Biochemist: The target is a DUF2249 domain-containing protein from Sulfurovum sp.: MIKIPLDARELEHPIPLQLAIGYLQKMSQEEYLYMLHRKRPVPLIELAKEKGFICLVEKDKQEVWHILISKNQEINLEELMDV

The starting antibody Fv, numbered sequentially along each chain (H: heavy, L: light; target residues carry no prefix), is: VH: QVHLVQSGAEVKEPGSSVTVSCKASGGNFGYFRFSWVRQAPGQGLEWMGGIVLIADLVTSAQRFQGRVTFTADESTTTVYMDLSSLRSDDTAVYYCARAELNLGDDSPSRFNGDNDSWGQGTLVTVSS VL: EIVMTQSPATLSLSSGERATLSCRASRSVKSGLAWYQQKPGQAPRLLIYDASTRATGFSARFAGSGSGTEFTLTISSLQSEDSAIYYCQQQRYFGPMTFGQGTKVEIK

Co-folded model of the target and the binder:
Amino acid sequence: MIKIPLDARELEHPIPLQLAIGYLQKMSQEEYLYMLHRKRPVPLIELAKEKGFICLVEKDKQEVWHILISKNQEINLEELMDV
Amino acid sequence: QVHLVQSGAEVKEPGSSVTVSCKASGGNFGYFRFSWVRQAPGQGLEWMGGIVLIADLVTSAQRFQGRVTFTADESTTTVYMDLSSLRSDDTAVYYCARAELNLGDDSPSRFNGDNDSWGQGTLVTVSS
Amino acid sequence: EIVMTQSPATLSLSSGERATLSCRASRSVKSGLAWYQQKPGQAPRLLIYDASTRATGFSARFAGSGSGTEFTLTISSLQSEDSAIYYCQQQRYFGPMTFGQGTKVEIK
Repeated sequence: MIKIPLDARELEHPIPLQLAIGYLQKMSQEEYLYMLHRKRPVPLIELAKEKGFICLVEKDKQEVWHILISKNQEINLEELMDV
Repeated sequence: QVHLVQSGAEVKEPGSSVTVSCKASGGNFGYFRFSWVRQAPGQGLEWMGGIVLIADLVTSAQRFQGRVTFTADESTTTVYMDLSSLRSDDTAVYYCARAELNLGDDSPSRFNGDNDSWGQGTLVTVSS
Repeated sequence: EIVMTQSPATLSLSSGERATLSCRASRSVKSGLAWYQQKPGQAPRLLIYDASTRATGFSARFAGSGSGTEFTLTISSLQSEDSAIYYCQQQRYFGPMTFGQGTKVEIK
């Protein structure tokens, strides 16, 4: 699985959502989005699930949100999570 | 402060198609969910579907899938509903409605309800 | 799709009485629930969103409550201008947003 990193911790709305949507539209079955964010991106998560993507969302001890999204239904996102 | 102005009433033959337009003025066109809702005479509200521009997402109610198309033209801030294979039970007032989405972060509120807006409605009559 | 079921179909009360309208979702919608007021010949007006937040322009007499599958709209002192049909609707960012069949509120 190929990681598409997106560090959105210093980005202001709506840029994190726009970038993530763009990646979701282009990603292959071998790719997954790994997003870092200061806040839980509820609209992105709902959009991804509506489009049939799998998602894993965790907050680390430094209060950073880790969001993994893939269109590959057969992978285990927990194995790819760094939290 | 947002106005939604819909195209005028139409009388249609069974089996034909109709396009209803909905021009939005004011506000940020990109952050809106546009919905189409119809109401047959003496009946309740029926959600038909809509478009979310920033997400590039079009959804429709299952009963209209295959017959309805929703599109948008950003340059004219206009959304469209096309309904095909019309029949007499499609006679209704068709509304467009716009909701401003609160797409920022983990806000407890999903919507900015103060910017919810409805068009004046478009009567489509399908002759029997 | 989620089915929204409203009760009663018609609520006929005297002015000043408390009206209670119910809405049930076939599956949990969490707090994603709106109420609309519609008077004859008019487009619906958003009354309550996020289950309990009142839209600007409506009196504090209107209150929404509930979460999950069970929701209530209360009108604490019914006025003549409150005579209308009230619809609940599942609200989402994306996807289907079905309406209930409506509750007609009328003043005796």

Structural biologist: All structures and binding changes here are computed, and none is confirmed by measurement.

Biochemist: Do H:L57F and H:G104D reduce the binder's affinity?

Structural biologist: No, they raise predicted affinity greatly. In CDR-H3, H:G104 only grazes H13, whereas aspartate makes a salt bridge with R38 and a backbone hydrogen bond to K39, plausibly suiting this basic patch. In CDR-H2, H:F57 rests against E50, where leucine merely brushed L47 and K51. Neither substitution can be credited alone, and both enter the parent sequence.

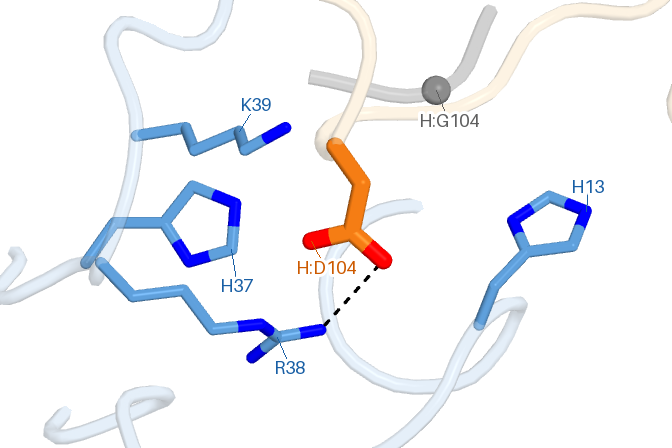
H:G104D near H13, H37, R38 and K39, with the old side chain gray, the new one orange and target residues blue. The close-ups each come from a single predicted structure, whose polar contacts are dashed; only those that persist from model to model count as bonds in the text.

Biochemist: Do L:R92K and L:Y93L, in CDR-L3, weaken or strengthen the grip?

Structural biologist: They weaken the modelled grip. Arginine bridges both E46 and E50, but lysine reaches only E50. Leucine keeps the tyrosine's contact with P43 while losing V42 and E46. The binder also shifts, perhaps because its hold on E46 is gone. The parent sequence stays.

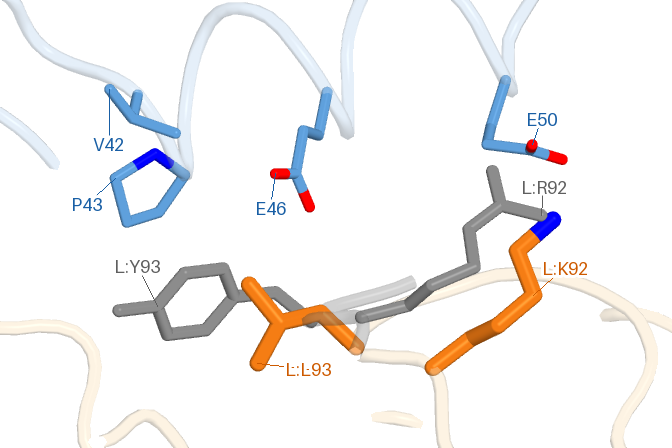
L:Y93L and L:R92K with V42, P43, E46 and E50.

Biochemist: What is the expected effect of H:I54F, H:F57L and L:Y93R?

Structural biologist: They are expected to enhance binding. L:R93 still lies against P43 and replaces tyrosine's packing on E46 with a salt bridge, a likely benefit on this acidic helix. H:F54 touches only I21, where isoleucine also met L17 and Q18, and the restored H:L57 keeps the E50 contact. All three are carried forward.

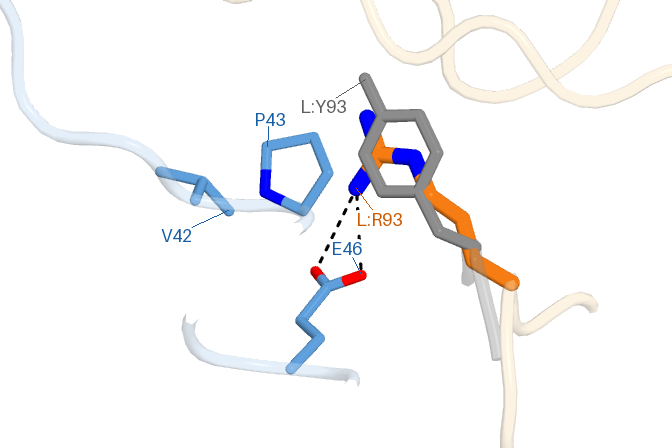
L:Y93R with V42, P43 and E46.

Biochemist: With H:D104G, L:R92S and L:R93Y, would binding suffer?

Structural biologist: Yes, predicted binding would suffer badly. Glycine scarcely reaches H13, which the aspartate rests on. Both light-chain salt bridges, to E50 and E46, disappear, though tyrosine still packs on P43 and E46. H:R110 picks up E46, apparently without compensating. We keep the parent sequence.

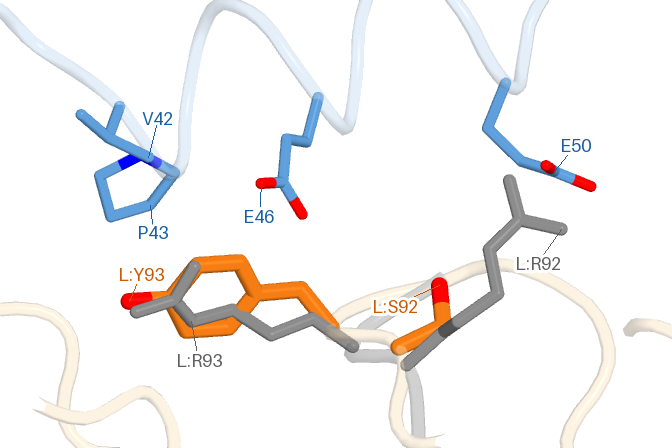
L:R93Y and L:R92S with V42, P43, E46 and E50.

Biochemist: Do L:K30R, L:R92K and L:R93L give the target a stronger partner?

Structural biologist: No, a weaker one in the model, so they are dropped. L:30 makes no lasting contact either way. L:K92 only skims E50 instead of pairing with it, and L:L93 keeps P43 but cannot bridge to E46. Hydrophobic contact alone seems insufficient at L:93.

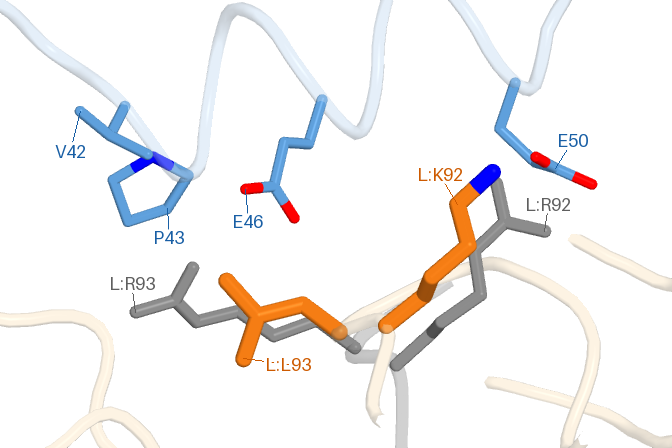
L:R93L and L:R92K beside V42, P43, E46 and E50.

Biochemist: Do H:L57W, H:D105I and H:D106Y lower affinity?

Structural biologist: Yes, predicted affinity falls. Tryptophan trades E50 for L47. H:I105 spreads over H37, K39, P41 and P43 but loses the aspartate's hydrogen bond to H37, and H:Y106 touches K39 without the former salt bridge. Extra packing probably cannot replace those polar bonds. The parent sequence stands.

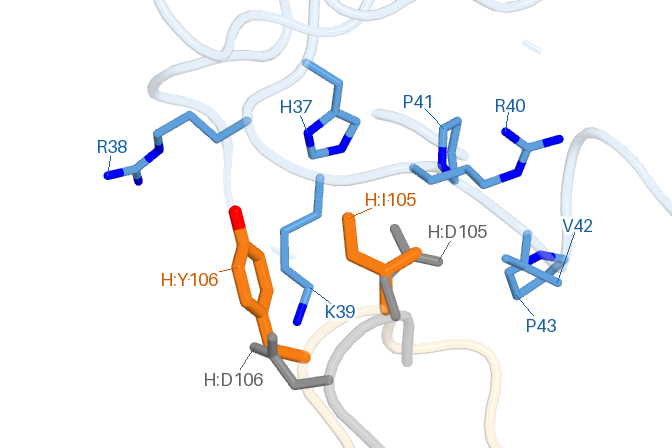
H:D105I and H:D106Y along the target stretch from H37 to P43.

Biochemist: Do H:Y31P, L:R93K and L:F94W loosen or tighten the grip?

Structural biologist: They loosen it sharply in the prediction and are discarded. Proline in CDR-H1 gives up tyrosine's packing on P14 and hydrogen bond to Q18. L:K93, though still positive, loses the E46 salt bridge, so arginine's reach may matter. Tryptophan retains phenylalanine's contacts with E46, L47 and E50 and hydrogen-bonds to the P43 backbone, but neighbouring L:R92 lets go of E50.

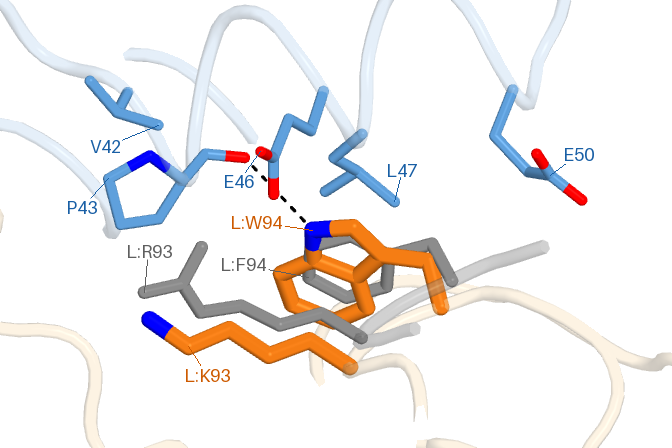
L:F94W and L:R93K with V42, P43, E46, L47 and E50.

Biochemist: What should H:L57F with H:D105V do to binding?

Structural biologist: They are expected to diminish it. Phenylalanine adds L47 and K51 to leucine's E50 contact, and valine adds P43 while forfeiting the hydrogen bond to H37. Since H:F57 featured in an earlier gain, I suspect the valine, though it isn't isolated. The parent sequence is unchanged.

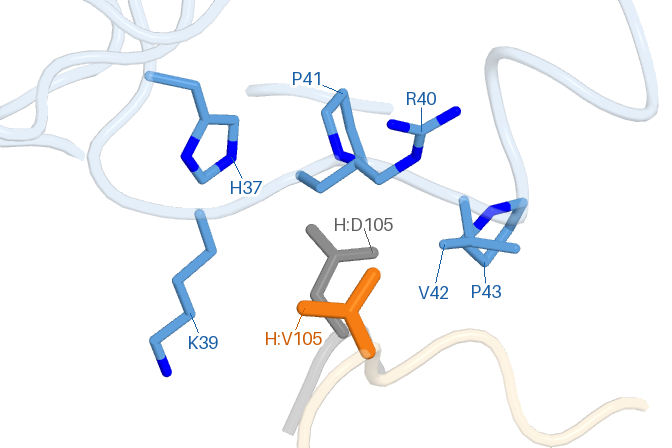
H:D105V with H37 and the stretch from K39 to P43.

Biochemist: Would binding suffer with H:A55F, H:D56K and H:L57F?

Structural biologist: Yes, severely, according to the prediction. H:A55 sits against L47, and both it and H:D56 make backbone hydrogen bonds with K51. The substitutions lose both bonds, although H:F57 touches E50 and K51. H:F55 meets I21 while H:F54 loses it, suggesting crowding, and H:K56 has no stable contact, possibly repelled by K51. None is kept.

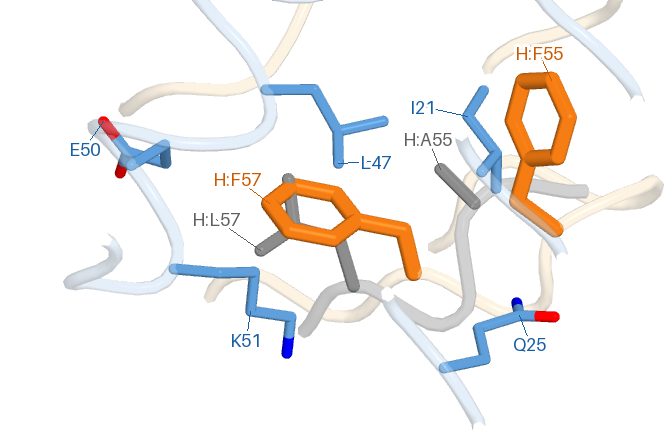
H:A55F and H:L57F with I21, Q25, L47, E50 and K51.

Biochemist: Do H:L103F, H:D105E and L:F94R make a stronger partner than the parent sequence?

Structural biologist: No, a far weaker one by prediction, and they are set aside. No reliable binding arrangement emerges, so the new contacts are unknown. H:L103 had covered L17 and P43, H:D105 had bonded to H37, and L:F94 had lain across P43, E46, L47 and E50. Added bulk or charge at those hydrophobic contacts may be disruptive.

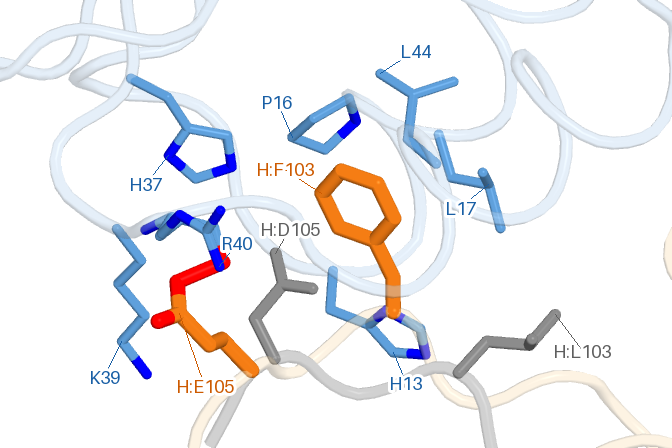
H:D105E and H:L103F with H13, P16, L17, H37, K39, R40 and L44.

Biochemist: Do H:D56G and H:D105P reduce affinity?

Structural biologist: No, predicted affinity is about the same, and the parent sequence remains. Glycine preserves the backbone hydrogen bond to K51, so that side chain looks dispensable. Proline loses H37 and P41, keeps K39 and gains H13. The H37 bond is apparently not essential, though the contacts don't fully explain this tolerance.

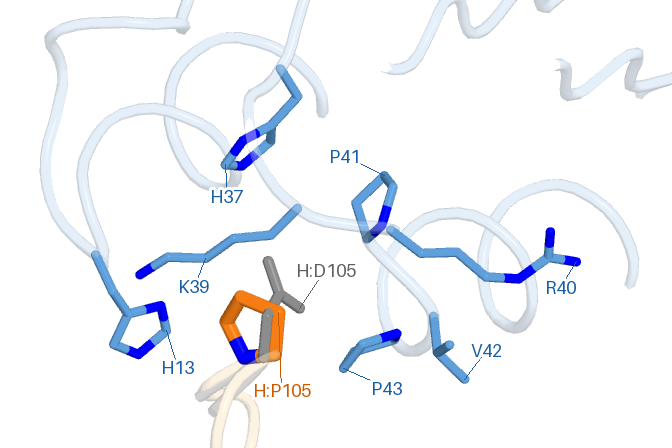
H:D105P with H13, H37 and the stretch from K39 to P43.

Biochemist: Do H:Y31D, H:F54I and L:G95A strengthen or weaken the hold?

Structural biologist: They weaken the computed hold. H:D31 exchanges P14 and Q18 for H13, H:I54 moves from I21 to L17 and Q18, and L:A95 presses on E50, which glycine only grazed. The binder shifts, losing the H:D56 bond to K51 and the L:R92 bridge to E50, which may outweigh its new contacts. We retain the parent sequence.

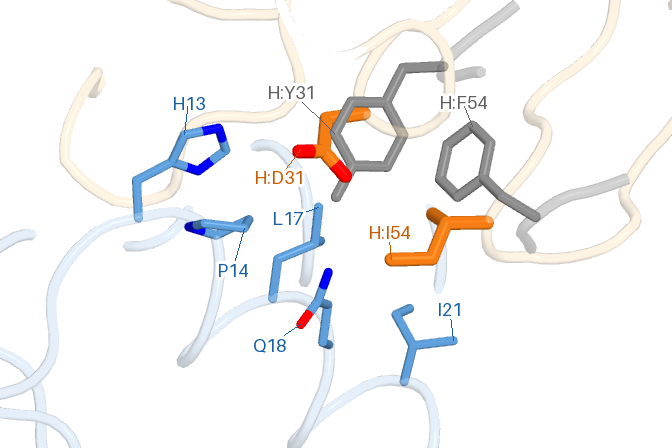
H:F54I and H:Y31D with H13, P14, L17, Q18 and I21.

Biochemist: What effect is expected from H:F54L, H:D106S and L:R93W?

Structural biologist: A steep drop in predicted binding, so none carries forward. Leucine still meets I21, but serine loses the salt bridge to K39. Tryptophan covers V42, P43 and E46, with a backbone hydrogen bond to E46, yet cannot pair with its charge. Losing both salt bridges is the likeliest cause.

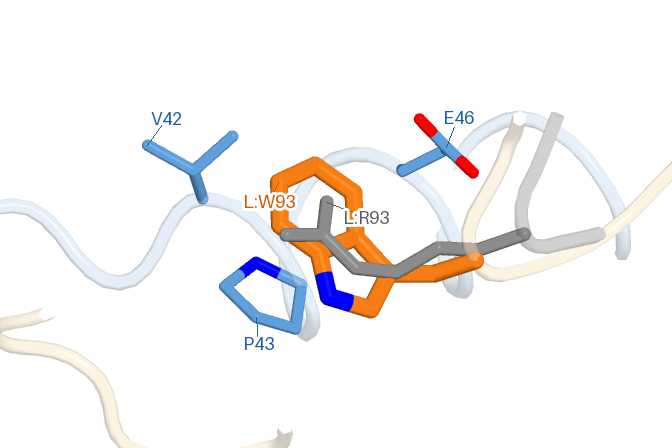
L:R93W with V42, P43 and E46.

Biochemist: If H:F54V, H:A55D and H:D104T were made, would binding suffer?

Structural biologist: Yes, heavily in the model, which finds no dependable placement for this candidate. The original residues touch I21, L47 with K51, and H13, respectively. Putting a charge against hydrophobic L47 could be costly, as could shrinking H:54 or removing the H:104 carboxylate. The parent sequence stays.

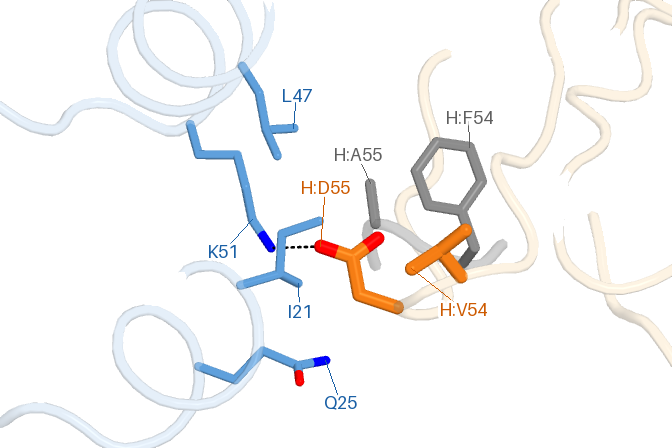
H:A55D and H:F54V with I21, Q25, L47 and K51.

Biochemist: Do H:F32Y, H:D116E and L:R92S give the target a stronger partner?

Structural biologist: Yes, a stronger one by prediction, and all three are kept. Neither heavy-chain position touches the target steadily, before or after, and serine surrenders the E50 salt bridge. H:D104 gains a hydrogen bond to H13, but the contacts otherwise leave the gain unexplained. The earlier decline involving L:R92S may therefore owe more to H:D104G and L:R93Y.

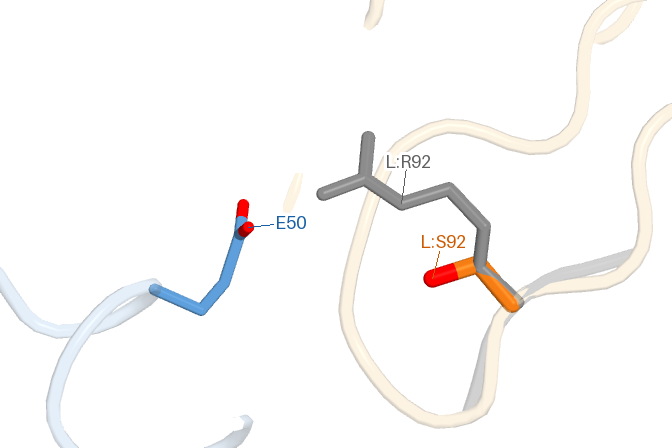
L:R92S beside E50.

Biochemist: Do H:D105Y and L:F94Y reduce affinity?

Structural biologist: Yes, predicted affinity falls greatly, and they are not adopted. H:Y105 keeps the H37 hydrogen bond and extends its packing to P43. L:Y94 leaves P43, though it adds a backbone hydrogen bond to E50. Meanwhile H:D104 loses its bond to H13 and H:L57 loses L47, hinting that the larger side chains disturb their neighbours.

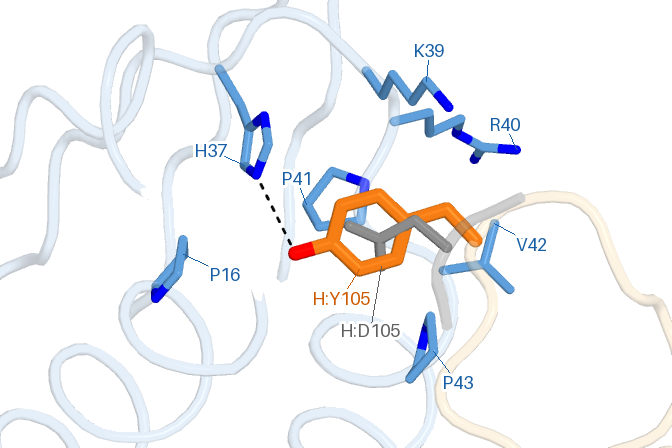
H:D105Y with P16, H37 and the stretch from K39 to P43.

Biochemist: Which candidate is best overall?

Structural biologist: The one carrying H:F32Y, H:I54F, H:G104D, H:D116E, L:R92S and L:Y93R, predicted to bind far better than the start, with a confidently modelled interface: VH: QVHLVQSGAEVKEPGSSVTVSCKASGGNFGYYRFSWVRQAPGQGLEWMGGIVLFADLVTSAQRFQGRVTFTADESTTTVYMDLSSLRSDDTAVYYCARAELNLDDDSPSRFNGDNESWGQGTLVTVSS VL: EIVMTQSPATLSLSSGERATLSCRASRSVKSGLAWYQQKPGQAPRLLIYDASTRATGFSARFAGSGSGTEFTLTISSLQSEDSAIYYCQQQSRFGPMTFGQGTKVEIK

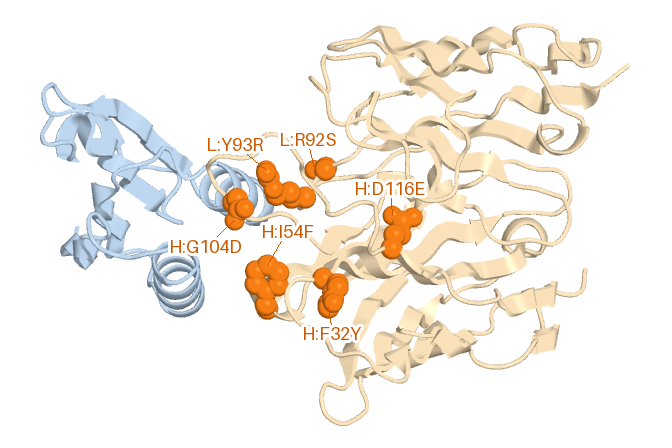
The whole final complex, with the target pale blue, the binder pale orange and side chains differing from the start as orange spheres.

Biochemist: What does this target want from a binder?

Structural biologist: With the caveat that substitutions always came in groups, the predictions favor matched charges around a hydrophobic centre. Aspartates at H:104, H:105 and H:106 suit H13, H37 and K39, while arginine at L:93 pairs with E46. Between them, L:F94 covers P43 and L47, H:L103 meets L17, H:F54 meets I21, and H:L57 lies on L47 and E50. H:Y31 supplies a hydrogen bond to Q18, and a small H:A55 fits against L47, with backbone bonds from H:55 and H:56 to K51.

The L:92 salt bridge appears optional, and glycine at H:56 with proline at H:105 is tolerated. The predictions argue against trading the E46 or K39 salt bridges for packing, placing bulk or charge at H:55, putting branched hydrophobic or aromatic residues at H:105, and replacing H:Y31 or L:F94.